# A nanobody against a Streptomyces NIPSNAP protein

Picture a stretch of beta sheet with helices alongside, where exposed hydrophobic side chains lie among charged ones. That was the surface our nanobody covered on its target, a NIPSNAP family protein from Streptomyces. Every structure and every verdict on binding here was predicted by computer, and none was measured.

Here was the target: MITCVIDYTIDPAKIDAFEEFARRWIDLVNRHGGTHHGYYLPGEGASDKALALFSFPDLASYERYRMLFGQDPEFIAADAVRDDSSCVIRYERTFMRPLLPSDPQDSR

And here was the starting nanobody: EVQLVESGGGLVQPGGSLRLSCAASGRTDSIEYVGWYRQAPGKGRELVAGIIININYIGYADSVKGRFTISRDNAKNTLYLQMNSLRPEDTAVYYCAFFEKEVYRGGDGEKDYWGQGTLVTVSS

Predicted structure:
């Protein structure tokens, strides 16, 4: 299992557009072989930072998901929400090994 | 800049073995993900095997699991693909690819680097 950690710098004035983009992306990941762990939006502290985490079972499942970028109409529509609003200034995706909050009894 | 050169392709009979090499030149310190891809005539390019460097994660396509092994030698800046128990359906041009960390900035793009490919023919 591999986890994508997306570190966003966003425009705080466009938070509503970022939230719409995030809702669409949560759904897309969950329907296309991944598990989305949520978006984490600015609260107290820096007003321009957000975080998203989602996981895939293996690299092959991640690659199938990536192949939809720029091809699938719903991925294109979600990208348009981000791009037309300019709500995202930049992001970085990092791969991490997940250690999820699960009872050891559930890890079977 | 990274430049990639594949070698080790050739003609082999079914059940045979080949070892592909991908020599990288230039600075690779920003490379996050390395892999082997293949493209059969008239088909799309597909993942064969990959390594996510920072977490030392190795993944294989289902069609090659147990037959192919990806590895790398950091000192030589070289990526390898050991291919055992080759089948006619493994016939393709094999490409290595090195990917920089995915970064989005307005106007800036991520960079990925591809070799020119090496042909593997498995002929009965």
């Amino acid at each position: 299992m591999i986890t994508c950690v997306i570190d966003y710098t966003i425009d705080p004035a466009k938070i509503d557009a970022f939230e719409e983009f995030a809702r669409r992306w949560i759904d897309l990941v969950n329907r296309h072989g991944g598990t989305h762990h949520g978006y984490y939006l600015p609260g107290e502290g820096a007003s321009d930072k957000a975080l998203a985490l989602f996981s895939f079972p293996d690299l092959a499942s991640y690659e199938r998901y990536r192949m939809l970028f720029g091809q699938d109409p719903e991925f294109i529509a979600a990208d348009a929400v981000r791009d037309d609003s300019s709500c995202v200034i930049r992001y970085e995706r990092t791969f991490m090994r997940p250690l999820l909050p699960s009872d050891p009894q559930d890890s079977r | 800049e990274v430049q990639l050169v594949e070698s080790g392709g050739g003609l082999v009979q079914p059940g045979g073995s080949l070892r592909l090499s991908c020599a990288a030149s230039g600075r690779t310190d920003s490379i996050e993900y390395v892999g082997w891809y293949r493209q059969a005539p008239g088909k799309g390019r597909e993942l064969v095997a990959g390594i996510i460097i920072n977490i030392n994660y190795i993944g294989y396509a289902d069609s090659v699991k147990g037959r192919f092994t990806i590895s790398r030698d950091n000192a030589k800046n070289t990526l390898y693909l050991q291919m055992n128990s080759l089948r006619p359906e493994d016939t393709a041009v094999y490409y290595c690819a090195f990917f920089e960390k995915e970064v989005y900035r307005g106007g800036d793009g991520e960079k990925d680097y591809w070799g020119q490919g090496t042909l593997v023919t498995v002929s009965s």

A script chose the changes, making each design from the best so far, which we'll call the incumbent. Changes were always to the nanobody, and numbering runs sequentially along each chain.

## The strand edge and the hydrophobic patch

We begin in CDR3 with Y104F. The tyrosine lay against target V88, R90 and Y91, hydrogen-bonded to D83, and paired its backbone with that of Y91. Predicted binding was about the same. Phenylalanine lost the D83 bond but kept the backbone pairing and much of the packing, so the hydroxyl seemed dispensable.

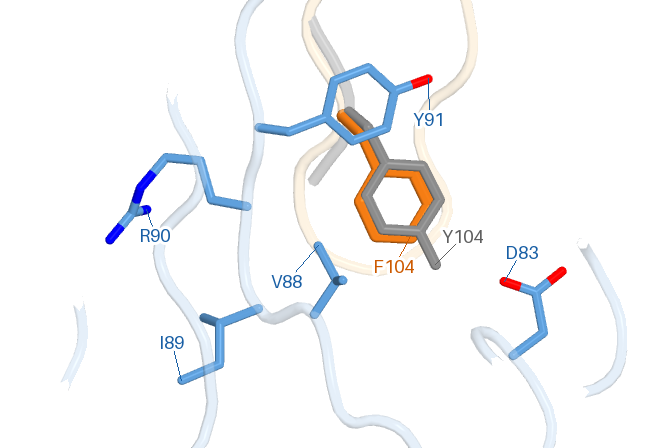
Y104F, with the old side chain gray, the new one orange, and target D83, V88, I89, R90 and Y91 blue. Each close-up shows one of several predicted models, with close polar atoms joined by dashes; the discussion ignores those that don't recur across predictions.

Over in CDR2, I52L altered a residue resting on a hydrophobic patch made of target I2, L59 and F95. This design was predicted to bind about as well as the start. Leucine reached the same patch and apparently served equally, although nanobody N54 and V103 lost contacts.

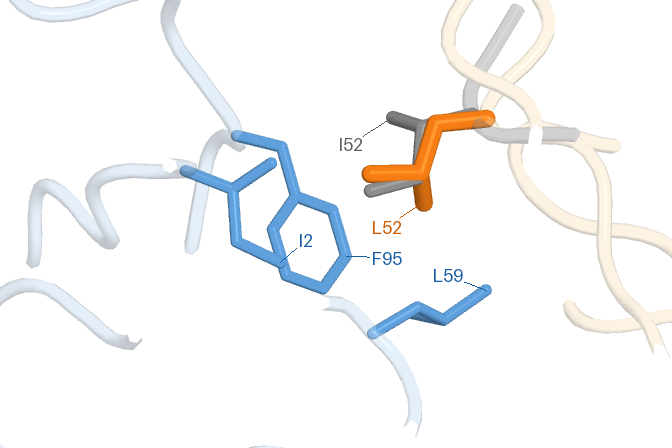
I52L beside target I2, L59 and F95.

I52Y put an aromatic ring on that same patch, and was predicted to bind far worse. No reliable binding geometry emerged, so we can only suspect that the ring was too bulky.

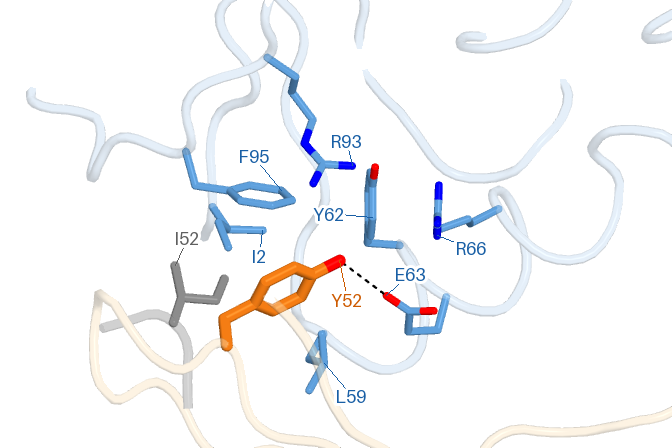
I52Y with target I2, L59, E63 and F95.

Back in CDR3 came E102M. The glutamate hydrogen-bonded to target Y91 and formed a salt bridge with R93. The prediction hardly moved. Methionine gave up both interactions but still packed against both residues and kept a backbone bond to R93, suggesting that the charge was optional.

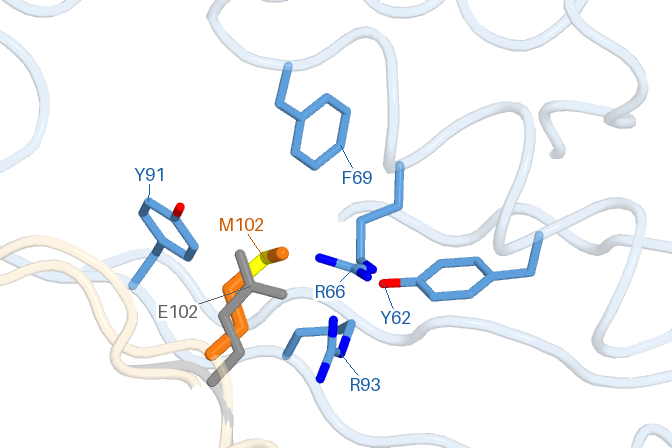
E102M near target R66, Y91 and R93.

N54Y replaced a CDR2 asparagine that hydrogen-bonded to the backbone of target F95. Predicted binding stayed level. The tyrosine found no lasting partner, so that bond probably contributed little.

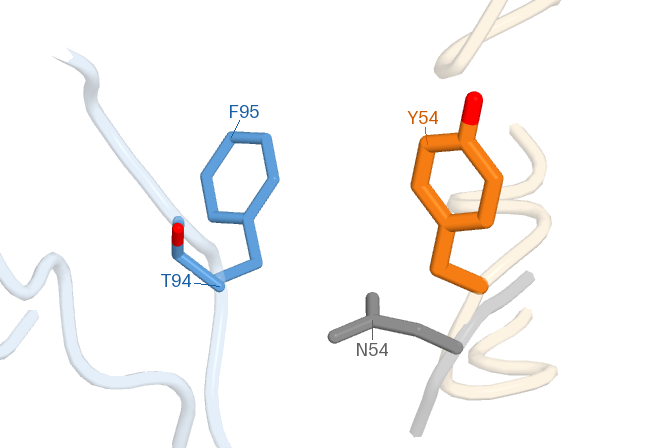
N54Y beside target T94 and F95.

G59V added a side chain where a CDR2 glycine just grazed the target's L59. The design was predicted to bind far worse, and could not be placed with confidence. Valine may have lacked room, or disturbed a backbone shape that glycine allowed.

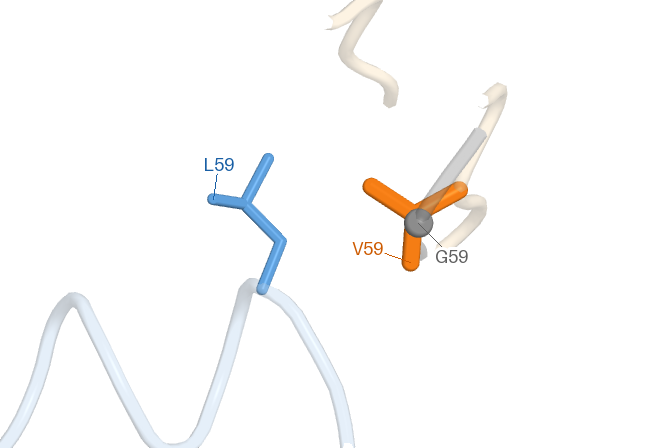
Nanobody G59V beside target L59.

## Around the rim

With the start still the incumbent, D112A removed a CDR3 aspartate that had no regular contact with the target. It was predicted to bind better, and became the incumbent. Alanine made no regular contact either, so the contacts don't explain the gain; an effect on loop shape or overall charge was possible.

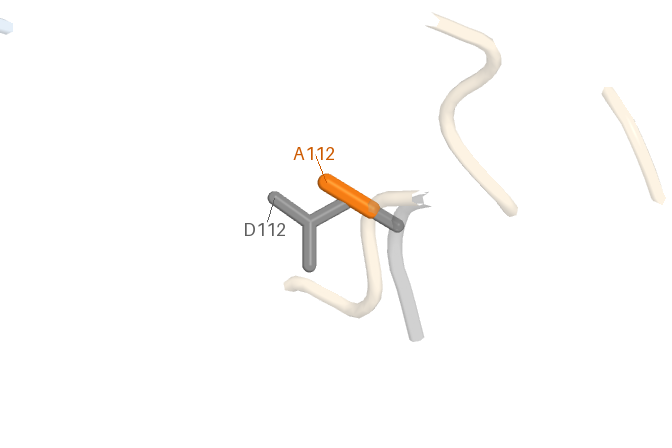
D112A, with no target residue near enough to draw.

Next, consider E32N/Y57W. In CDR1, E32 formed a salt bridge with target R93 and leaned on F95, while Y57 in CDR2 covered target I2 and L59. The pair was predicted to bind far worse, with no trustworthy arrangement of the complex. The lost charge, the larger ring or both could have been responsible.

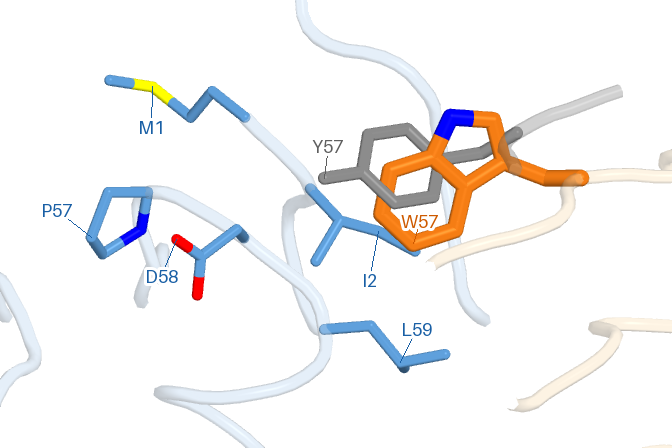
Y57W near target I2, D58 and L59.

I55L reshaped a CDR2 side chain lying across target F95, M96 and R97. It made no real difference to predicted binding. Leucine let go of R97 but held F95 and M96, which appeared to suffice.

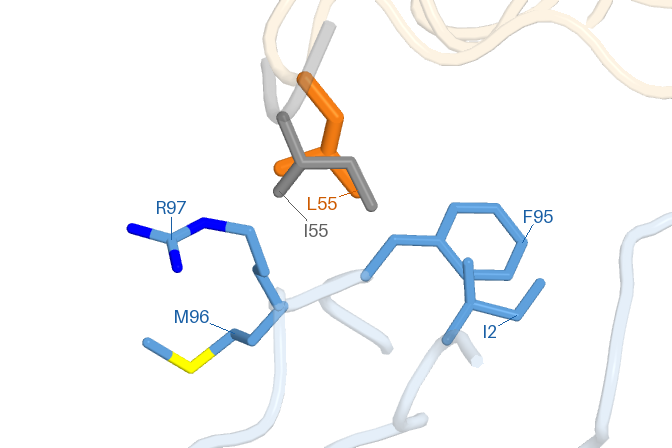
I55L with target I2, F95, M96 and R97.

## CDR3 between helix and strand

V34M/E110L changed a CDR1 valine with no steady target contact and a CDR3 glutamate salt-bridged to target R66. This design was predicted to bind better, and both changes joined D112A in the incumbent. M34 still had no steady contact, while L110 packed against R66. Arginine's hydrocarbon stem can suit a leucine, but we cannot divide the credit between the changes.

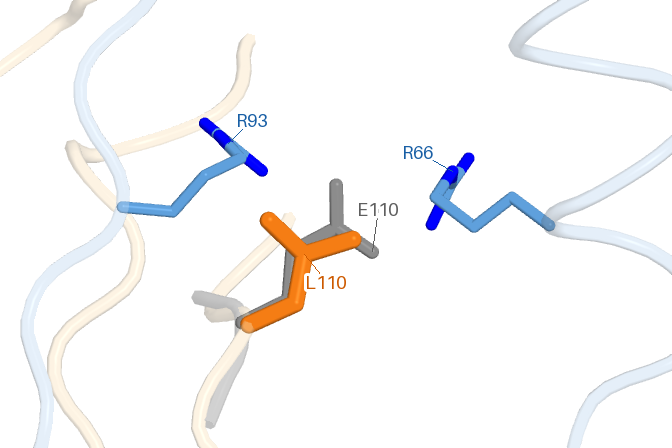
E110L beside target R66 and R93.

I52M/Y104L altered both the isoleucine on the hydrophobic patch and the tyrosine that now touched target R82, D83, V88, R90 and Y91. Predicted binding was far worse, and no dependable complex was found. Losing the ring's broad surface may have hurt, though this design could not separate that from the methionine's effect.

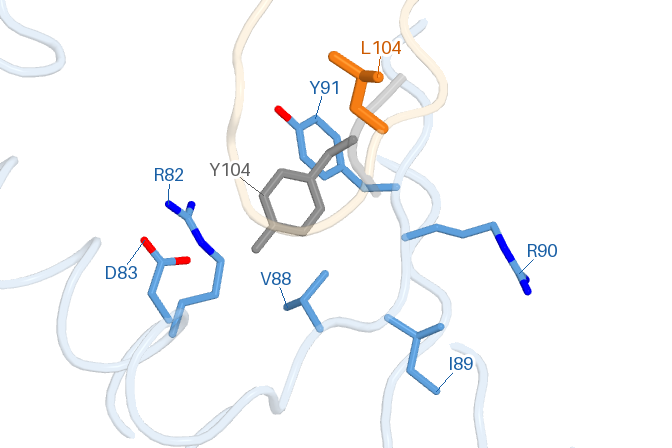
Y104L among target R82, D83, V88, R90 and Y91.

L110M exchanged the leucine lying against target R66. The result was predicted to bind worse. Methionine only brushed R66 and R93, which suggested that leucine's closer packing was useful.

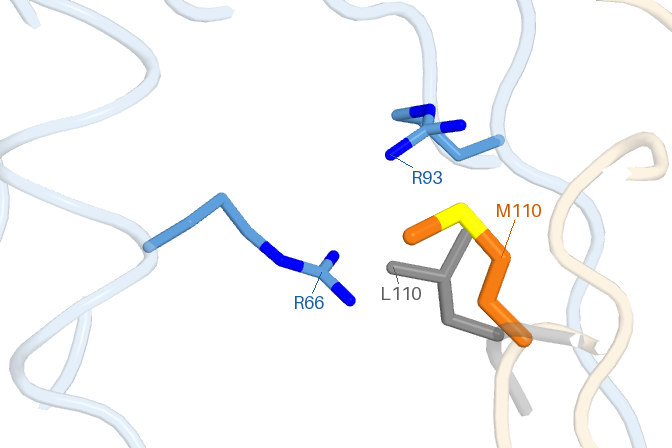
L110M beside target R66 and R93.

K101A trimmed a CDR3 lysine that formed a salt bridge with target E92 and a hydrogen bond with T94. This one was predicted to bind far worse. Alanine merely skimmed target R93, the nanobody shifted, and its E102 lost both its Y91 contacts and its backbone bond to R93. The lysine probably held the loop in register along the strand.

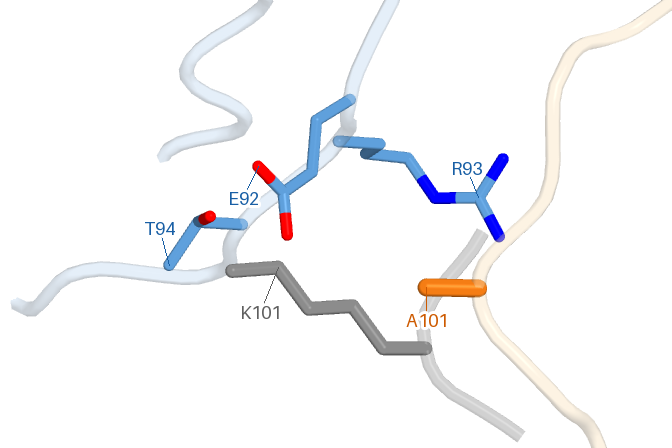
K101A with target E92, R93 and T94.

## The helix face and the neighbouring patch

Now look at Y33R in CDR1, where the tyrosine hydrogen-bonded to E63 on the target's helix and rested on F95. The design was predicted to bind better and took over as incumbent. Arginine kept the F95 packing and made a salt bridge with E63. That pairing presumably outweighed the repulsion from target R93 nearby.

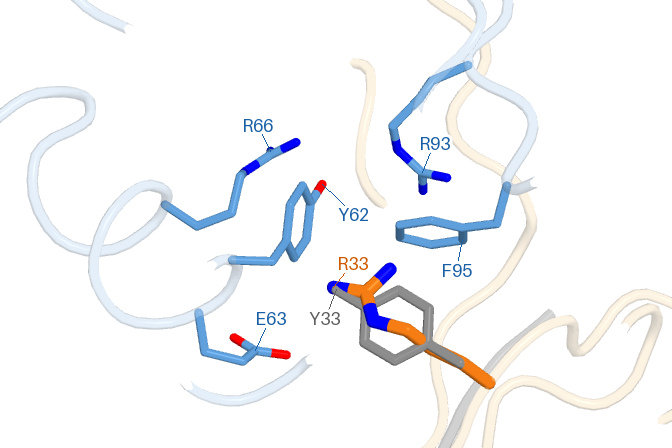
Y33R among target E63, R66, R93 and F95.

I52M, this time alone, replaced the isoleucine on target I2, L59 and F95. It was predicted to bind worse. Methionine reached the same residues, but nanobody E32 lost its hold on R93 and F95, and nanobody I55 came off F95. The longer, unbranched chain may have unsettled its neighbours.

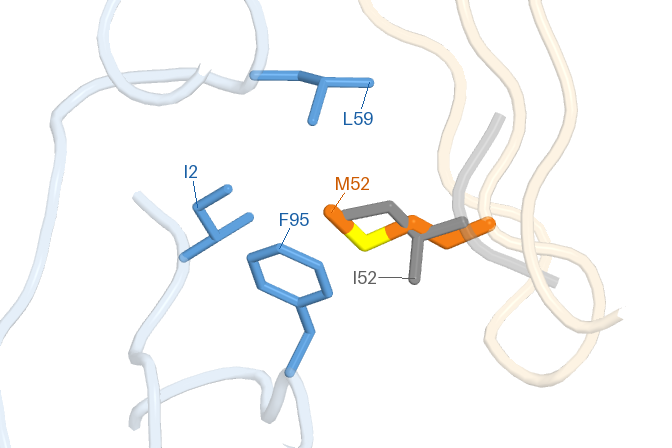
I52M beside target I2, L59 and F95.

R33S shortened the arginine that spanned target E63 and F95. Binding was predicted to be worse. Serine made no lasting contact, and likely lacked the reach that both tyrosine and arginine had offered.

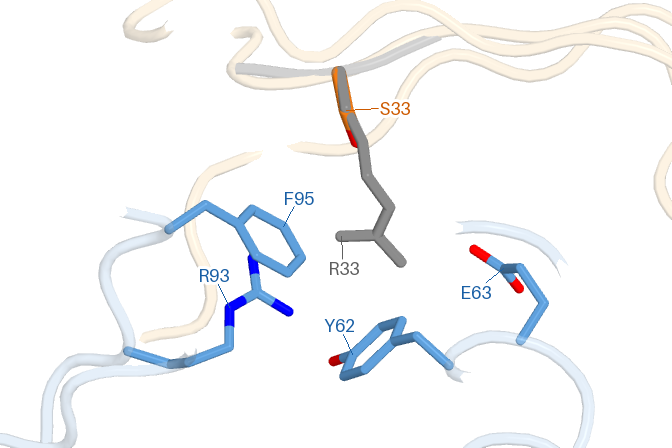
R33S near target Y62, E63, R93 and F95.

I52Y/R105H changed the patch isoleucine together with a CDR3 arginine lying against target R90. The combination was predicted to bind far worse. Yet tyrosine still covered the patch and histidine added a hydrogen bond to R90, although nanobody K101 lost its bond to T94. Since I52Y alone had fared badly earlier, the tyrosine was the likelier cause.

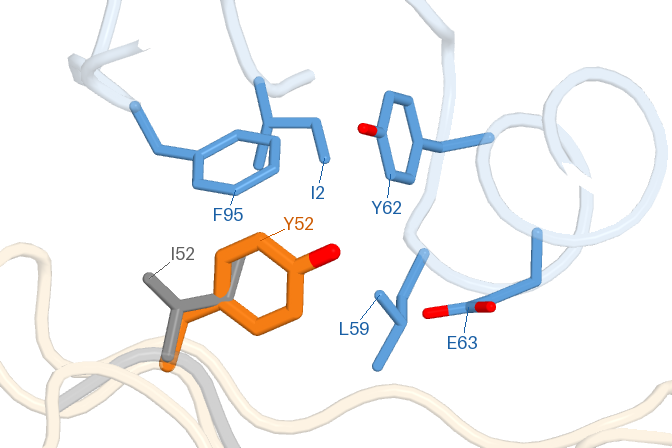
I52Y with target I2, L59, Y62, E63 and F95.

## The flanks of CDR1 and CDR3

D29F replaced a CDR1 aspartate that had no stable contact with the target. Predicted binding was essentially unchanged. The phenylalanine also went unpartnered, probably too far away to matter.

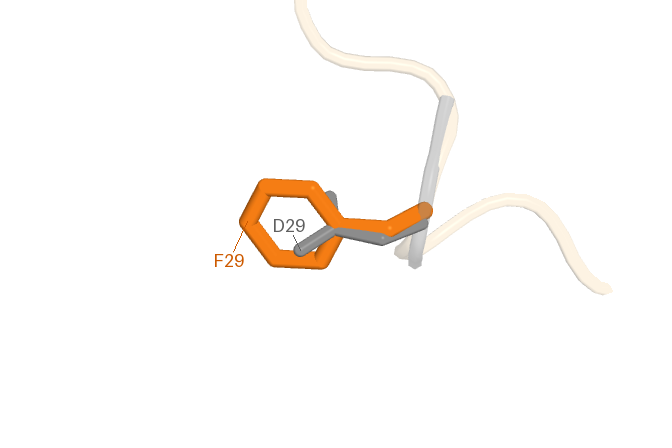
D29F, with no target residue near enough to draw.

V103I enlarged a CDR3 valine sitting against target E92. It was predicted to bind much as the incumbent did, and was not kept. Isoleucine made the same contact, so the extra carbon apparently added nothing.

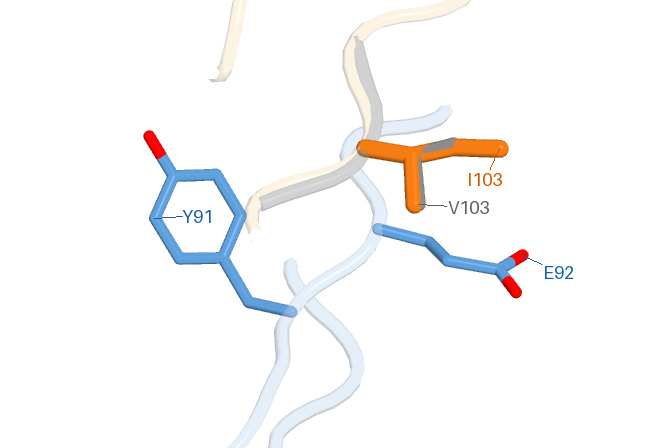
V103I beside target Y91 and E92.

## The interface as a whole

The best design carried Y33R/V34M/E110L/D112A. It was predicted to bind far better than the start, with a confidently modelled interface.

Here was its sequence: EVQLVESGGGLVQPGGSLRLSCAASGRTDSIERMGWYRQAPGKGRELVAGIIININYIGYADSVKGRFTISRDNAKNTLYLQMNSLRPEDTAVYYCAFFEKEVYRGGDGLKAYWGQGTLVTVSS

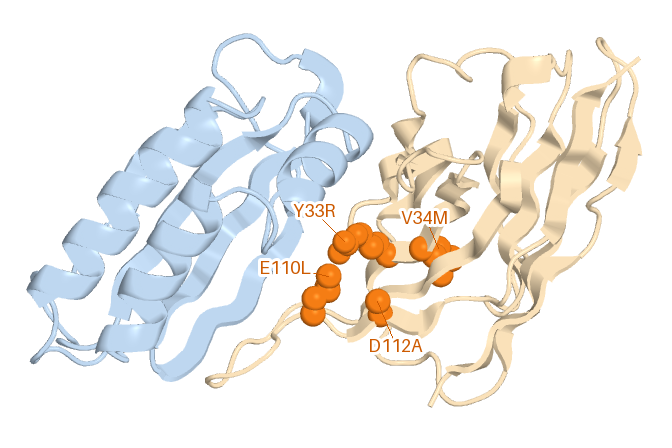
The final complex, with the target pale blue, the nanobody pale orange, and the side chains of Y33R/V34M/E110L/D112A as orange spheres.

So what did this target want from a binder? On its I2, L59 and F95 patch, the predictions favored a branched aliphatic residue, isoleucine or leucine, at nanobody position 52, with I55 and Y57 packing alongside. Opposite its acidic residues they favored long, positive side chains: nanobody R33 for E63, and K101 for E92.

Along the target's strand, the favored designs paired the CDR3 backbone with Y91 and R93. Either tyrosine or phenylalanine served at nanobody position 104, and either glutamate or methionine at 102. Leucine was preferred to methionine at 110, against target R66, and alanine to aspartate at 112, while M34 was never tested alone.

As for what to avoid, the predictions went against tyrosine or methionine at 52, valine in place of nanobody G59, and short side chains at 33 or 101. They also disfavored E32N/Y57W and I52M/Y104L, though only as pairs.